User: The target is the CRISPR-associated endoribonuclease Cas2: MYAIIVYDVGVERIDAVRHILKKYLTWIQNSAFEGEITTGKLEEVRILIANVIDKEKDSVVVYSINNPAWIEKKTWGRDKGTTDNVL

The starting nanobody is: QVQLVESGGGLVQPGGSLRLSCVASGFTFSSNTYVGYGWFRQAPGKEREGLSRIFFRDPDNTSYSDSVKGRFTISRDNAKNTVYLQMNSLKPEDTAVYYCARVEIDIDEIKLKDYWGQGTQVTVSS

Backbone model:
């Protein structure tokens, strides 16, 4: 699958998140990474990220492109998009 | 406001070639917006199938489904805001409506928008 990961993580944790992501994916810009990744490797990334983020303050959004699905969205940590669904 | 218009479909014999075009308009350029395109198709009574994708920041960042790999090529012309699908060695099984899709990811707001064209018919028949 192809993944695009965009994050909003506190400054004290951002280097740890970037260090994890650069092992699996390619940096795009700002707080975003992309690349081809297997489901198993993405689960490894999820576990590593969960150990370093603050789930109440930090947000890591994963956009996945799978055939035949176009784009799926998953959020690790705080869901910044919840108000969009309510409003 | 954003519009995608596909063209280049039609009737072609097996083994023939077609070049589809997808012209994007109505978008506002932003350096904080990540943009990608994909080609899809849907035959009557079947699920929509993803064929190929390309992202604008890396022109080599392309992928293909196994059903079209080696026969179809996605490409782009940024000056014309156009994405192409070159389809070679066409088979009757390639008969479908072909759709272009655009994805925009706002990296600052962490928001995704997608857009779909109306489709163009491709018919591969003797």
């Amino acid at each position: 699958m192809y993944a695009i990961i965009v994050y909003d993580v506190g400054v004290e944790r951002i280097d740890a998140v970037r260090h994890i992501l650069k092992k699996y994916l390619t940096w795009i810009q700002n707080s975003a990474f992309e690349g081809e990744i297997t489901t198993g490797k993405l689960e490894e990334v999820r576990i590593l990220i969960a150990n370093v983020i603050d789930k109440e303050k930090d947000s890591v959004v994963v956009y996945s492109i799978n055939n035949p699905a176009w784009i799926e969205k998953k959020t690790w940590g705080r869901d910044k998009g919840t108000t969009d669904n309510v409003l | 406001q954003v519009q995608l218009v596909e063209s280049g479909g039609g009737l072609v014999q097996p083994g023939g070639s077609l070049r589809l075009s997808c012209v994007a308009s109505g978008f506002t350029f932003s350096s904080n917006t990540y943009v990608g395109y994909g080609w899809f198709r849907q035959a009557p009574g079947k699920e929509r199938e993803g064929l190929s994708r390309i992202f604008f920041r890396d022109p080599d960042n392309t992928s293909y489904s196994d059903s079209v790999k080696g026969r179809f090529t996605i490409s782009r012309d940024n000056a014309k805001n156009t994405v192409y699908l070159q389809m070679n060695s066409l088979k009757p099984e390639d008969t479908a409506v072909y759709y272009c899709a655009r994805v925009e990811i706002d990296i600052d707001e962490i928001k995704l928008k997608d857009y779909w064209g109306q489709g163009t018919q491709v018919t591969v028949s003797s």

How does it sit?

Expert: It covers a largely hydrophobic sheet. Numbering each chain sequentially, binder Y34, R53 and F55 lie over target Y2, I4 and I65, while CDR3 spans target V6, Y63 and I71. All structures and binding changes here come from a prediction model's assessment of each interface, not from measurement. Each trial mutates the best design so far, the reference.

User: Binder Y34 contacts target I4 and I28 and hydrogen-bonds to E34; I107 contacts target V6, Q29 and A32; K111 grazes target Y63. Do Y34->F, I107->Y and K111->E compromise binding?

Expert: Yes, they are predicted to, so the reference stays. No reliable pose emerges, and no single mutation can be blamed.

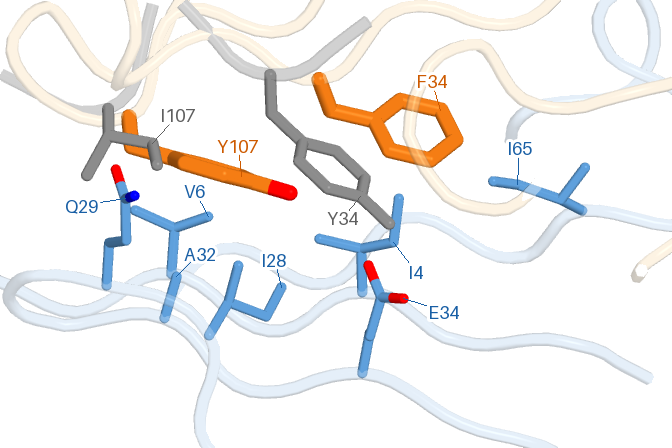
I107->Y and Y34->F, old side chains gray and new orange, with target I4, V6, Q29 and E34 in blue. In every panel, a dashed line is a polar contact in that particular model; the discussion ignores those that don't recur across predictions.

User: I107->H alone, beside target V6 and A32: good idea or bad idea?

Expert: Bad idea; predicted binding drops. The pose is uncertain, but polar histidine may suit that greasy patch poorly.

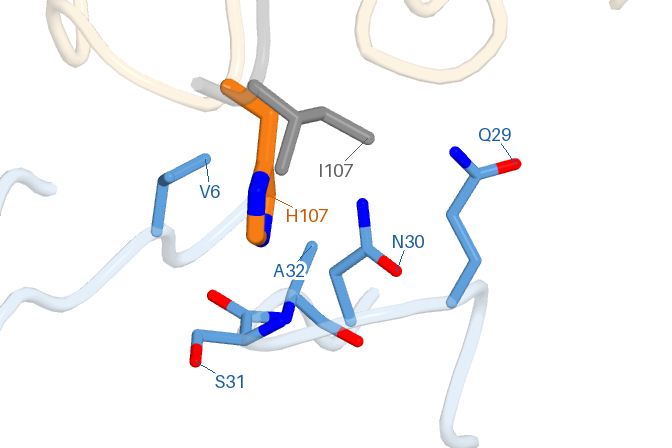
I107->H overlaid on the reference pose, near target V6, Q29 and A32.

User: Binder L112 rests against target Y63 and I71. Is L112->Q, with Y34->F and K111->E, expected to enhance or reduce affinity?

Expert: It is expected to do neither, so the reference stands. In a shifted pose, F34 loses the bond to target E34 and meets Y2, I4 and I65, while Q112 keeps leucine's partners. This casts suspicion on I107->Y in the first trial, though without isolating it.

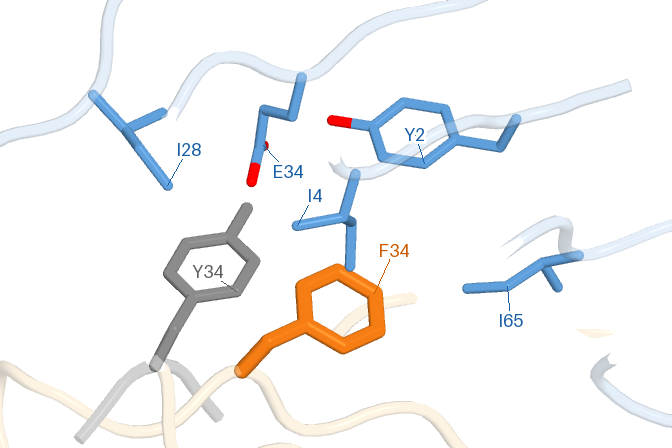
Y34->F among target Y2, I4, E34 and I65.

User: Binder S31's backbone hydrogen-bonds to target Q29, N61 bonds to target Y2 and E34, and I110 contacts target V6, Y7, D8 and V61. Are S31->R, N61->R and I110->Y an upgrade?

Expert: No, a predicted downgrade. All three add bulk, so crowding is possible, but there is no dependable pose to confirm it.

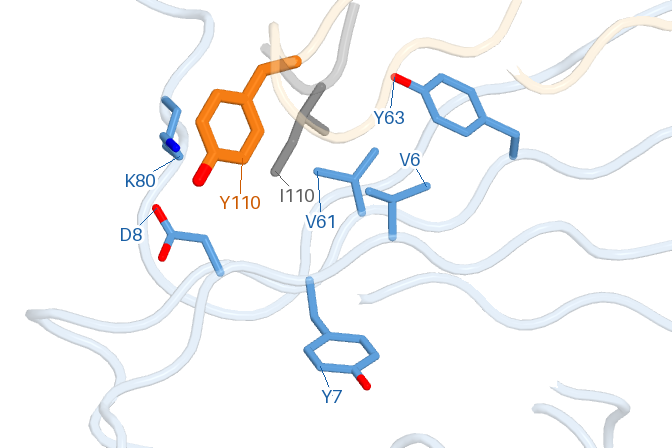
I110->Y overlaid on the reference pose, near target V6, Y7, D8 and V61.

User: Binder Y37 only brushes target W70. Does Y37->F compromise binding?

Expert: Yes, in the prediction it does, and placement becomes uncertain. Only a hydroxyl is removed, and that faint contact doesn't explain the loss.

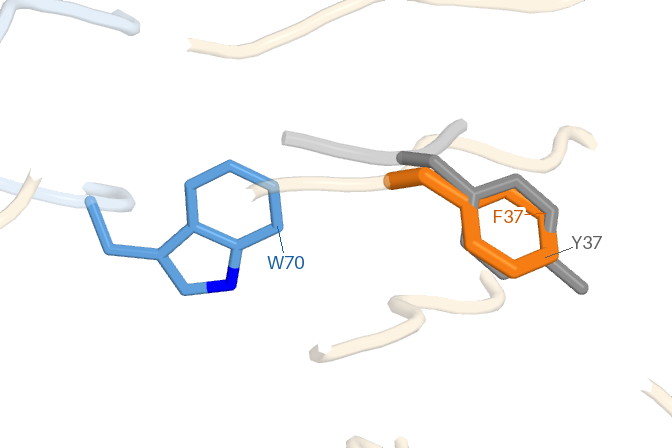
Y37->F beside target W70.

User: K111->F, where lysine skims target Y63: good idea or bad?

Expert: Bad idea; modelled binding drops, with no clear pose. Glutamate is tolerated here in combination, so this peripheral position may prefer a polar side chain.

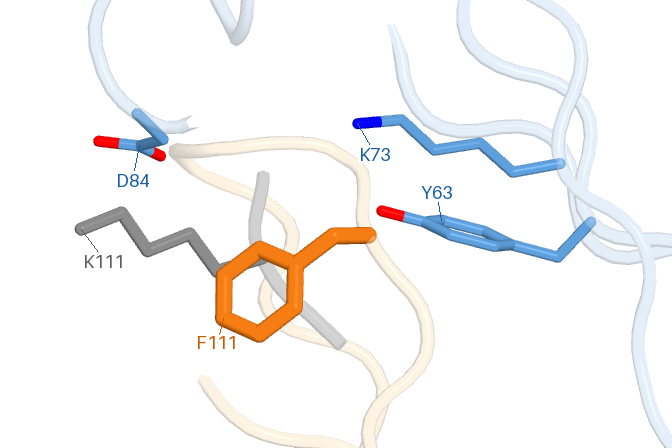
K111->F overlaid on the reference pose, near target Y63, K73 and D84.

User: Is Y34->I, replacing the ring on target I4 and I28, expected to enhance or reduce affinity?

Expert: It is expected to reduce it. The new contacts are uncertain, but since phenylalanine is tolerated, the flat ring probably matters more than the hydroxyl.

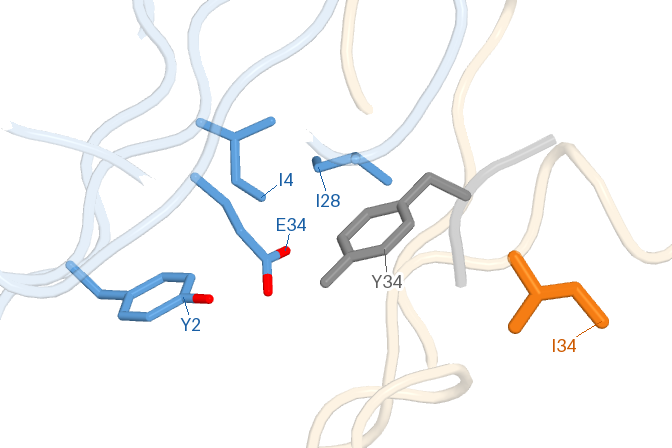
Y34->I overlaid on the reference pose, near target I4, I28 and E34.

User: Binder A101 has no consistent target contact. Is A101->L with Y34->A an upgrade?

Expert: No, a computed downgrade, without a trustworthy pose. Losing the ring is a plausible cause, though leucine could also disturb the base of CDR3.

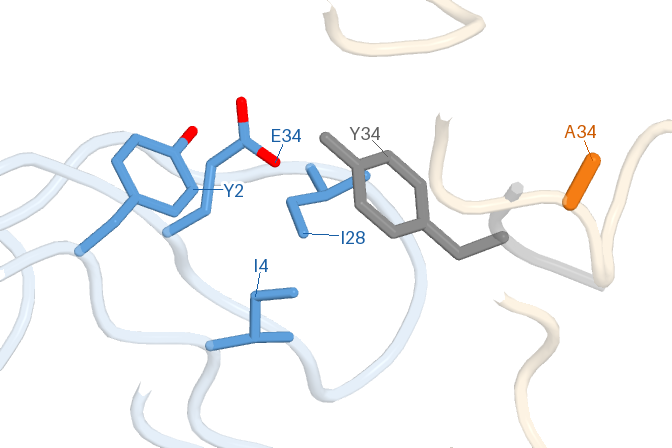
Y34->A overlaid on the reference pose, near target Y2, I4 and I28.

User: Binder R57 lies on target I28 and hydrogen-bonds to Q29, while D108 grazes target N30. Do R57->K, D108->Y and Y37->S compromise binding?

Expert: Yes, predicted binding suffers. No settled pose separates their effects, though this again alters Y37, which is sensitive by itself.

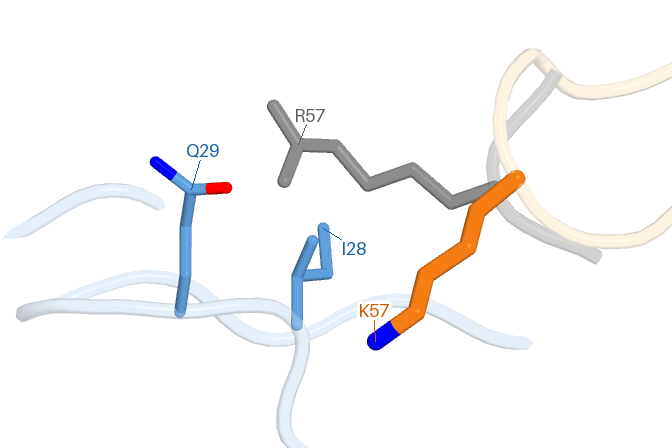
R57->K overlaid on the reference pose, near target I28 and Q29.

User: Binder G38 sits just within reach of target W70. G38->D: good idea or bad?

Expert: Bad idea; computed affinity falls. The geometry is unresolved, but there may be little room or water for a charged side chain.

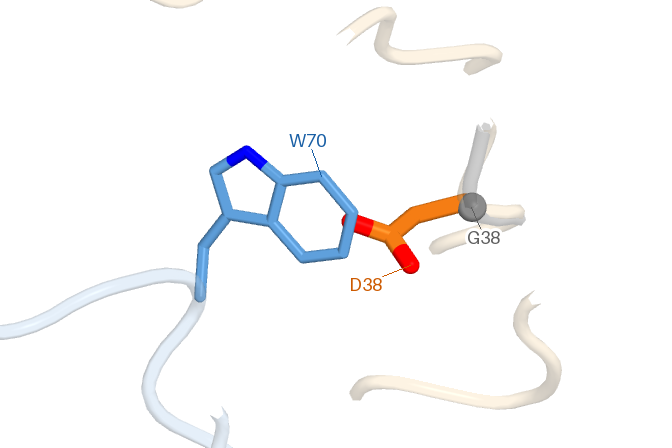
G38->D overlaid on the reference pose, near target W70.

User: Y34->V, R57->V and I107->W replace residues around target I28 and Q29. Enhancing or reducing?

Expert: Expected to be reducing, so the start remains the reference. No convincing pose forms; the valines may leave gaps, or tryptophan may be too large.

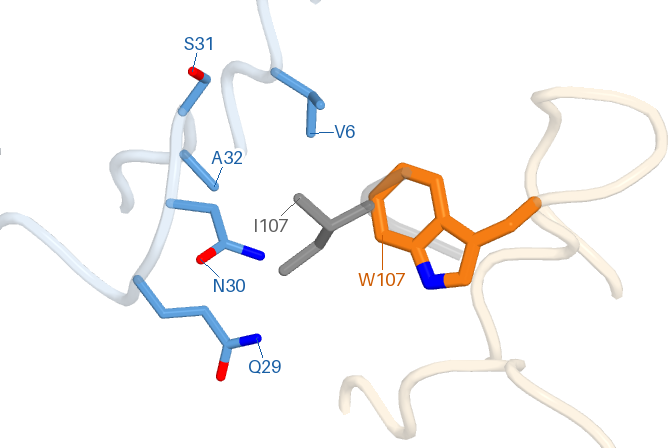
I107->W overlaid on the reference pose, near target V6, Q29 and A32.

User: Binder Y34 and N61 both hydrogen-bond to target E34. Is Y34->F with N61->Y an upgrade?

Expert: Yes, a predicted upgrade, and the new reference. F34 keeps target I4 and I28, and Y61 lies against target Y2 and E36. The pose shifts: binder R57 forms a salt bridge with target E34, and R53 bonds to target P68's backbone. Freeing E34 for a charged partner may help, but neither mutation earns the credit alone.

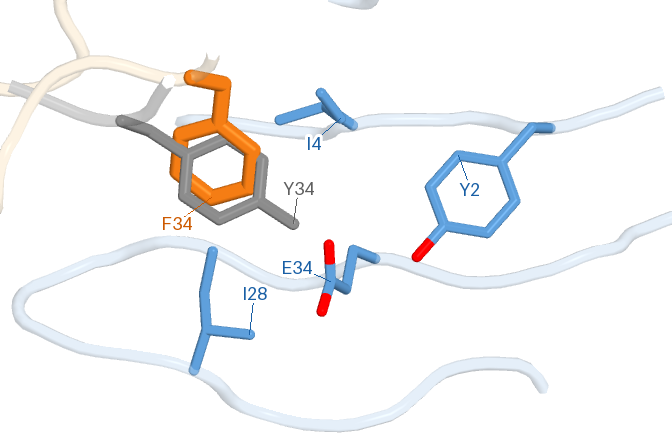
Y34->F among target Y2, I4, I28 and E34.

User: Binder G36 makes no lasting target contact. Does G36->M compromise binding?

Expert: No, it's a predicted improvement, and it carries forward. M36 reaches target I65 and I71, although binder L112 lets go of I71. The flexible, nonpolar side chain probably fills space that glycine leaves empty.

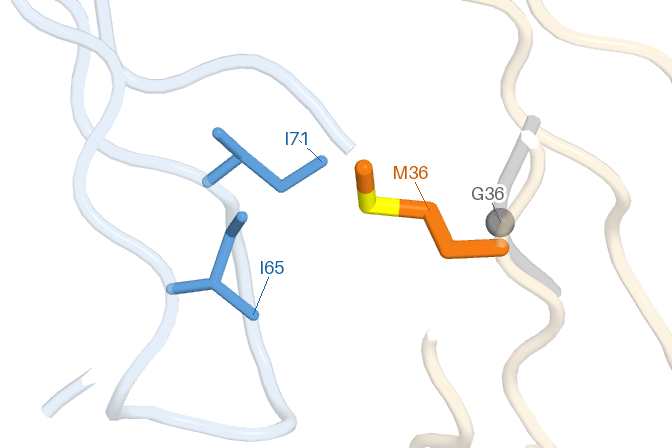
G36->M beside target I65 and I71.

User: Binder Y61 now contacts target M1, Y2 and E36, while D108 has no stable partner. Y61->R with D108->H: good idea or bad?

Expert: Bad idea; predicted binding drops, and neither is kept. R61 retains target Y2 and forms a salt bridge with E34, while H108 stays unengaged. Binder R53 trades target P68 and I71 for I65, which may contribute. A new salt bridge doesn't guarantee a better interface.

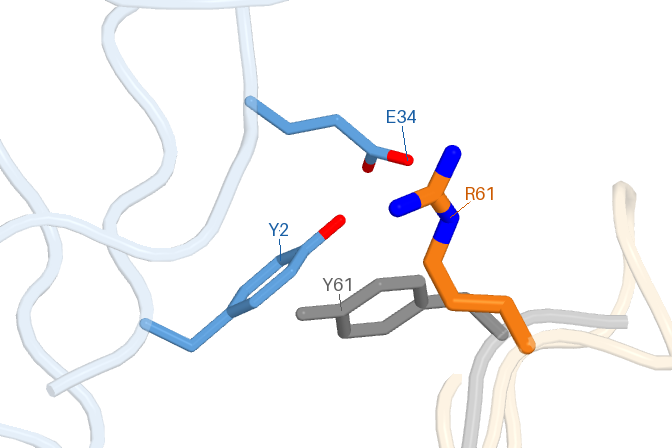
Y61->R near target Y2 and E34, with the old binder overlaid on the new pose.

User: Binder I107 now touches target V6 and Q29, and I110 touches target V6 and V61. Are I107->Y, I110->F and the reversion Y61->N expected to enhance or reduce affinity?

Expert: They are expected to enhance it greatly, and this becomes the reference. Y107 covers target I4, I28, Q29 and A32 and hydrogen-bonds to E34. F110 spreads over target V6, Y7, D8, V61 and K80, with a backbone hydrogen bond to Y63. N61 hardly engages.

The rings probably cover the sheet more fully, though no mutation is isolated. I107->Y also appears in the unfavorable first trial, so its value may depend on its neighbors.

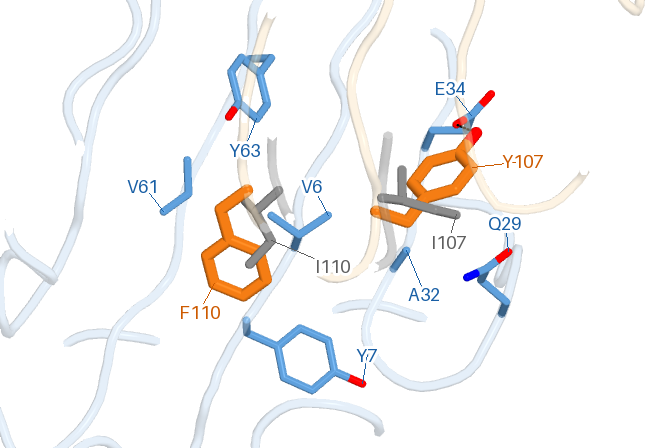
I110->F and I107->Y with target V6, Q29, E34, V61 and Y63.

User: Binder M36 now nestles against target I65, A69 and I71. Is M36->V an upgrade?

Expert: No, a predicted downgrade. V36 merely brushes target I71, while binder F110 loses target K80 and L112 loses target D84. Valine is hydrophobic but, like glycine, apparently lacks the reach.

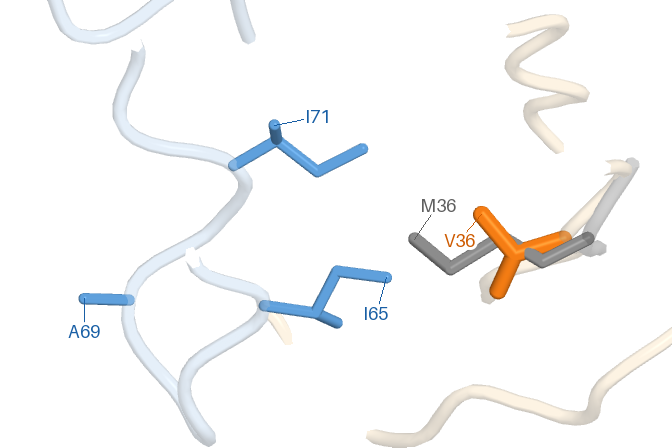
M36->V beside target I65, A69 and I71.

User: Which design ranks highest overall?

Expert: The one carrying Y34->F, G36->M, I107->Y and I110->F, predicted to bind far better than the start: QVQLVESGGGLVQPGGSLRLSCVASGFTFSSNTFVMYGWFRQAPGKEREGLSRIFFRDPDNTSYSDSVKGRFTISRDNAKNTVYLQMNSLKPEDTAVYYCARVEIDYDEFKLKDYWGQGTQVTVSS

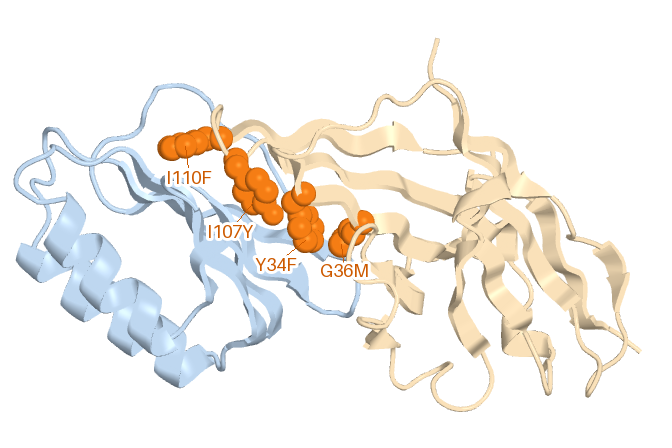
The final complex, target pale blue and binder pale orange, with side chains that differ from the start as orange spheres.

User: What does this target want from a binder?

Expert: The predictions favor broad hydrophobic coverage of its sheet. That means an aromatic ring at binder position 34, over target Y2, I4 and I65, and a long nonpolar side chain at 36, reaching target I65 and I71. In CDR3 they favor Y107, bonding to target E34, together with F110 over target V6 and V61, in a design with N61. Around these, binder F40 meets target W70, I105 and L112 meet target Y63, and V103, D114 and W116 meet target L87.

They disfavor isoleucine at binder position 34, short residues at 36, phenylalanine at 37 or 111, aspartate at 38 and histidine at 107. Small residues at 34 and arginine at 61 also fare poorly, though they appear only alongside other mutations.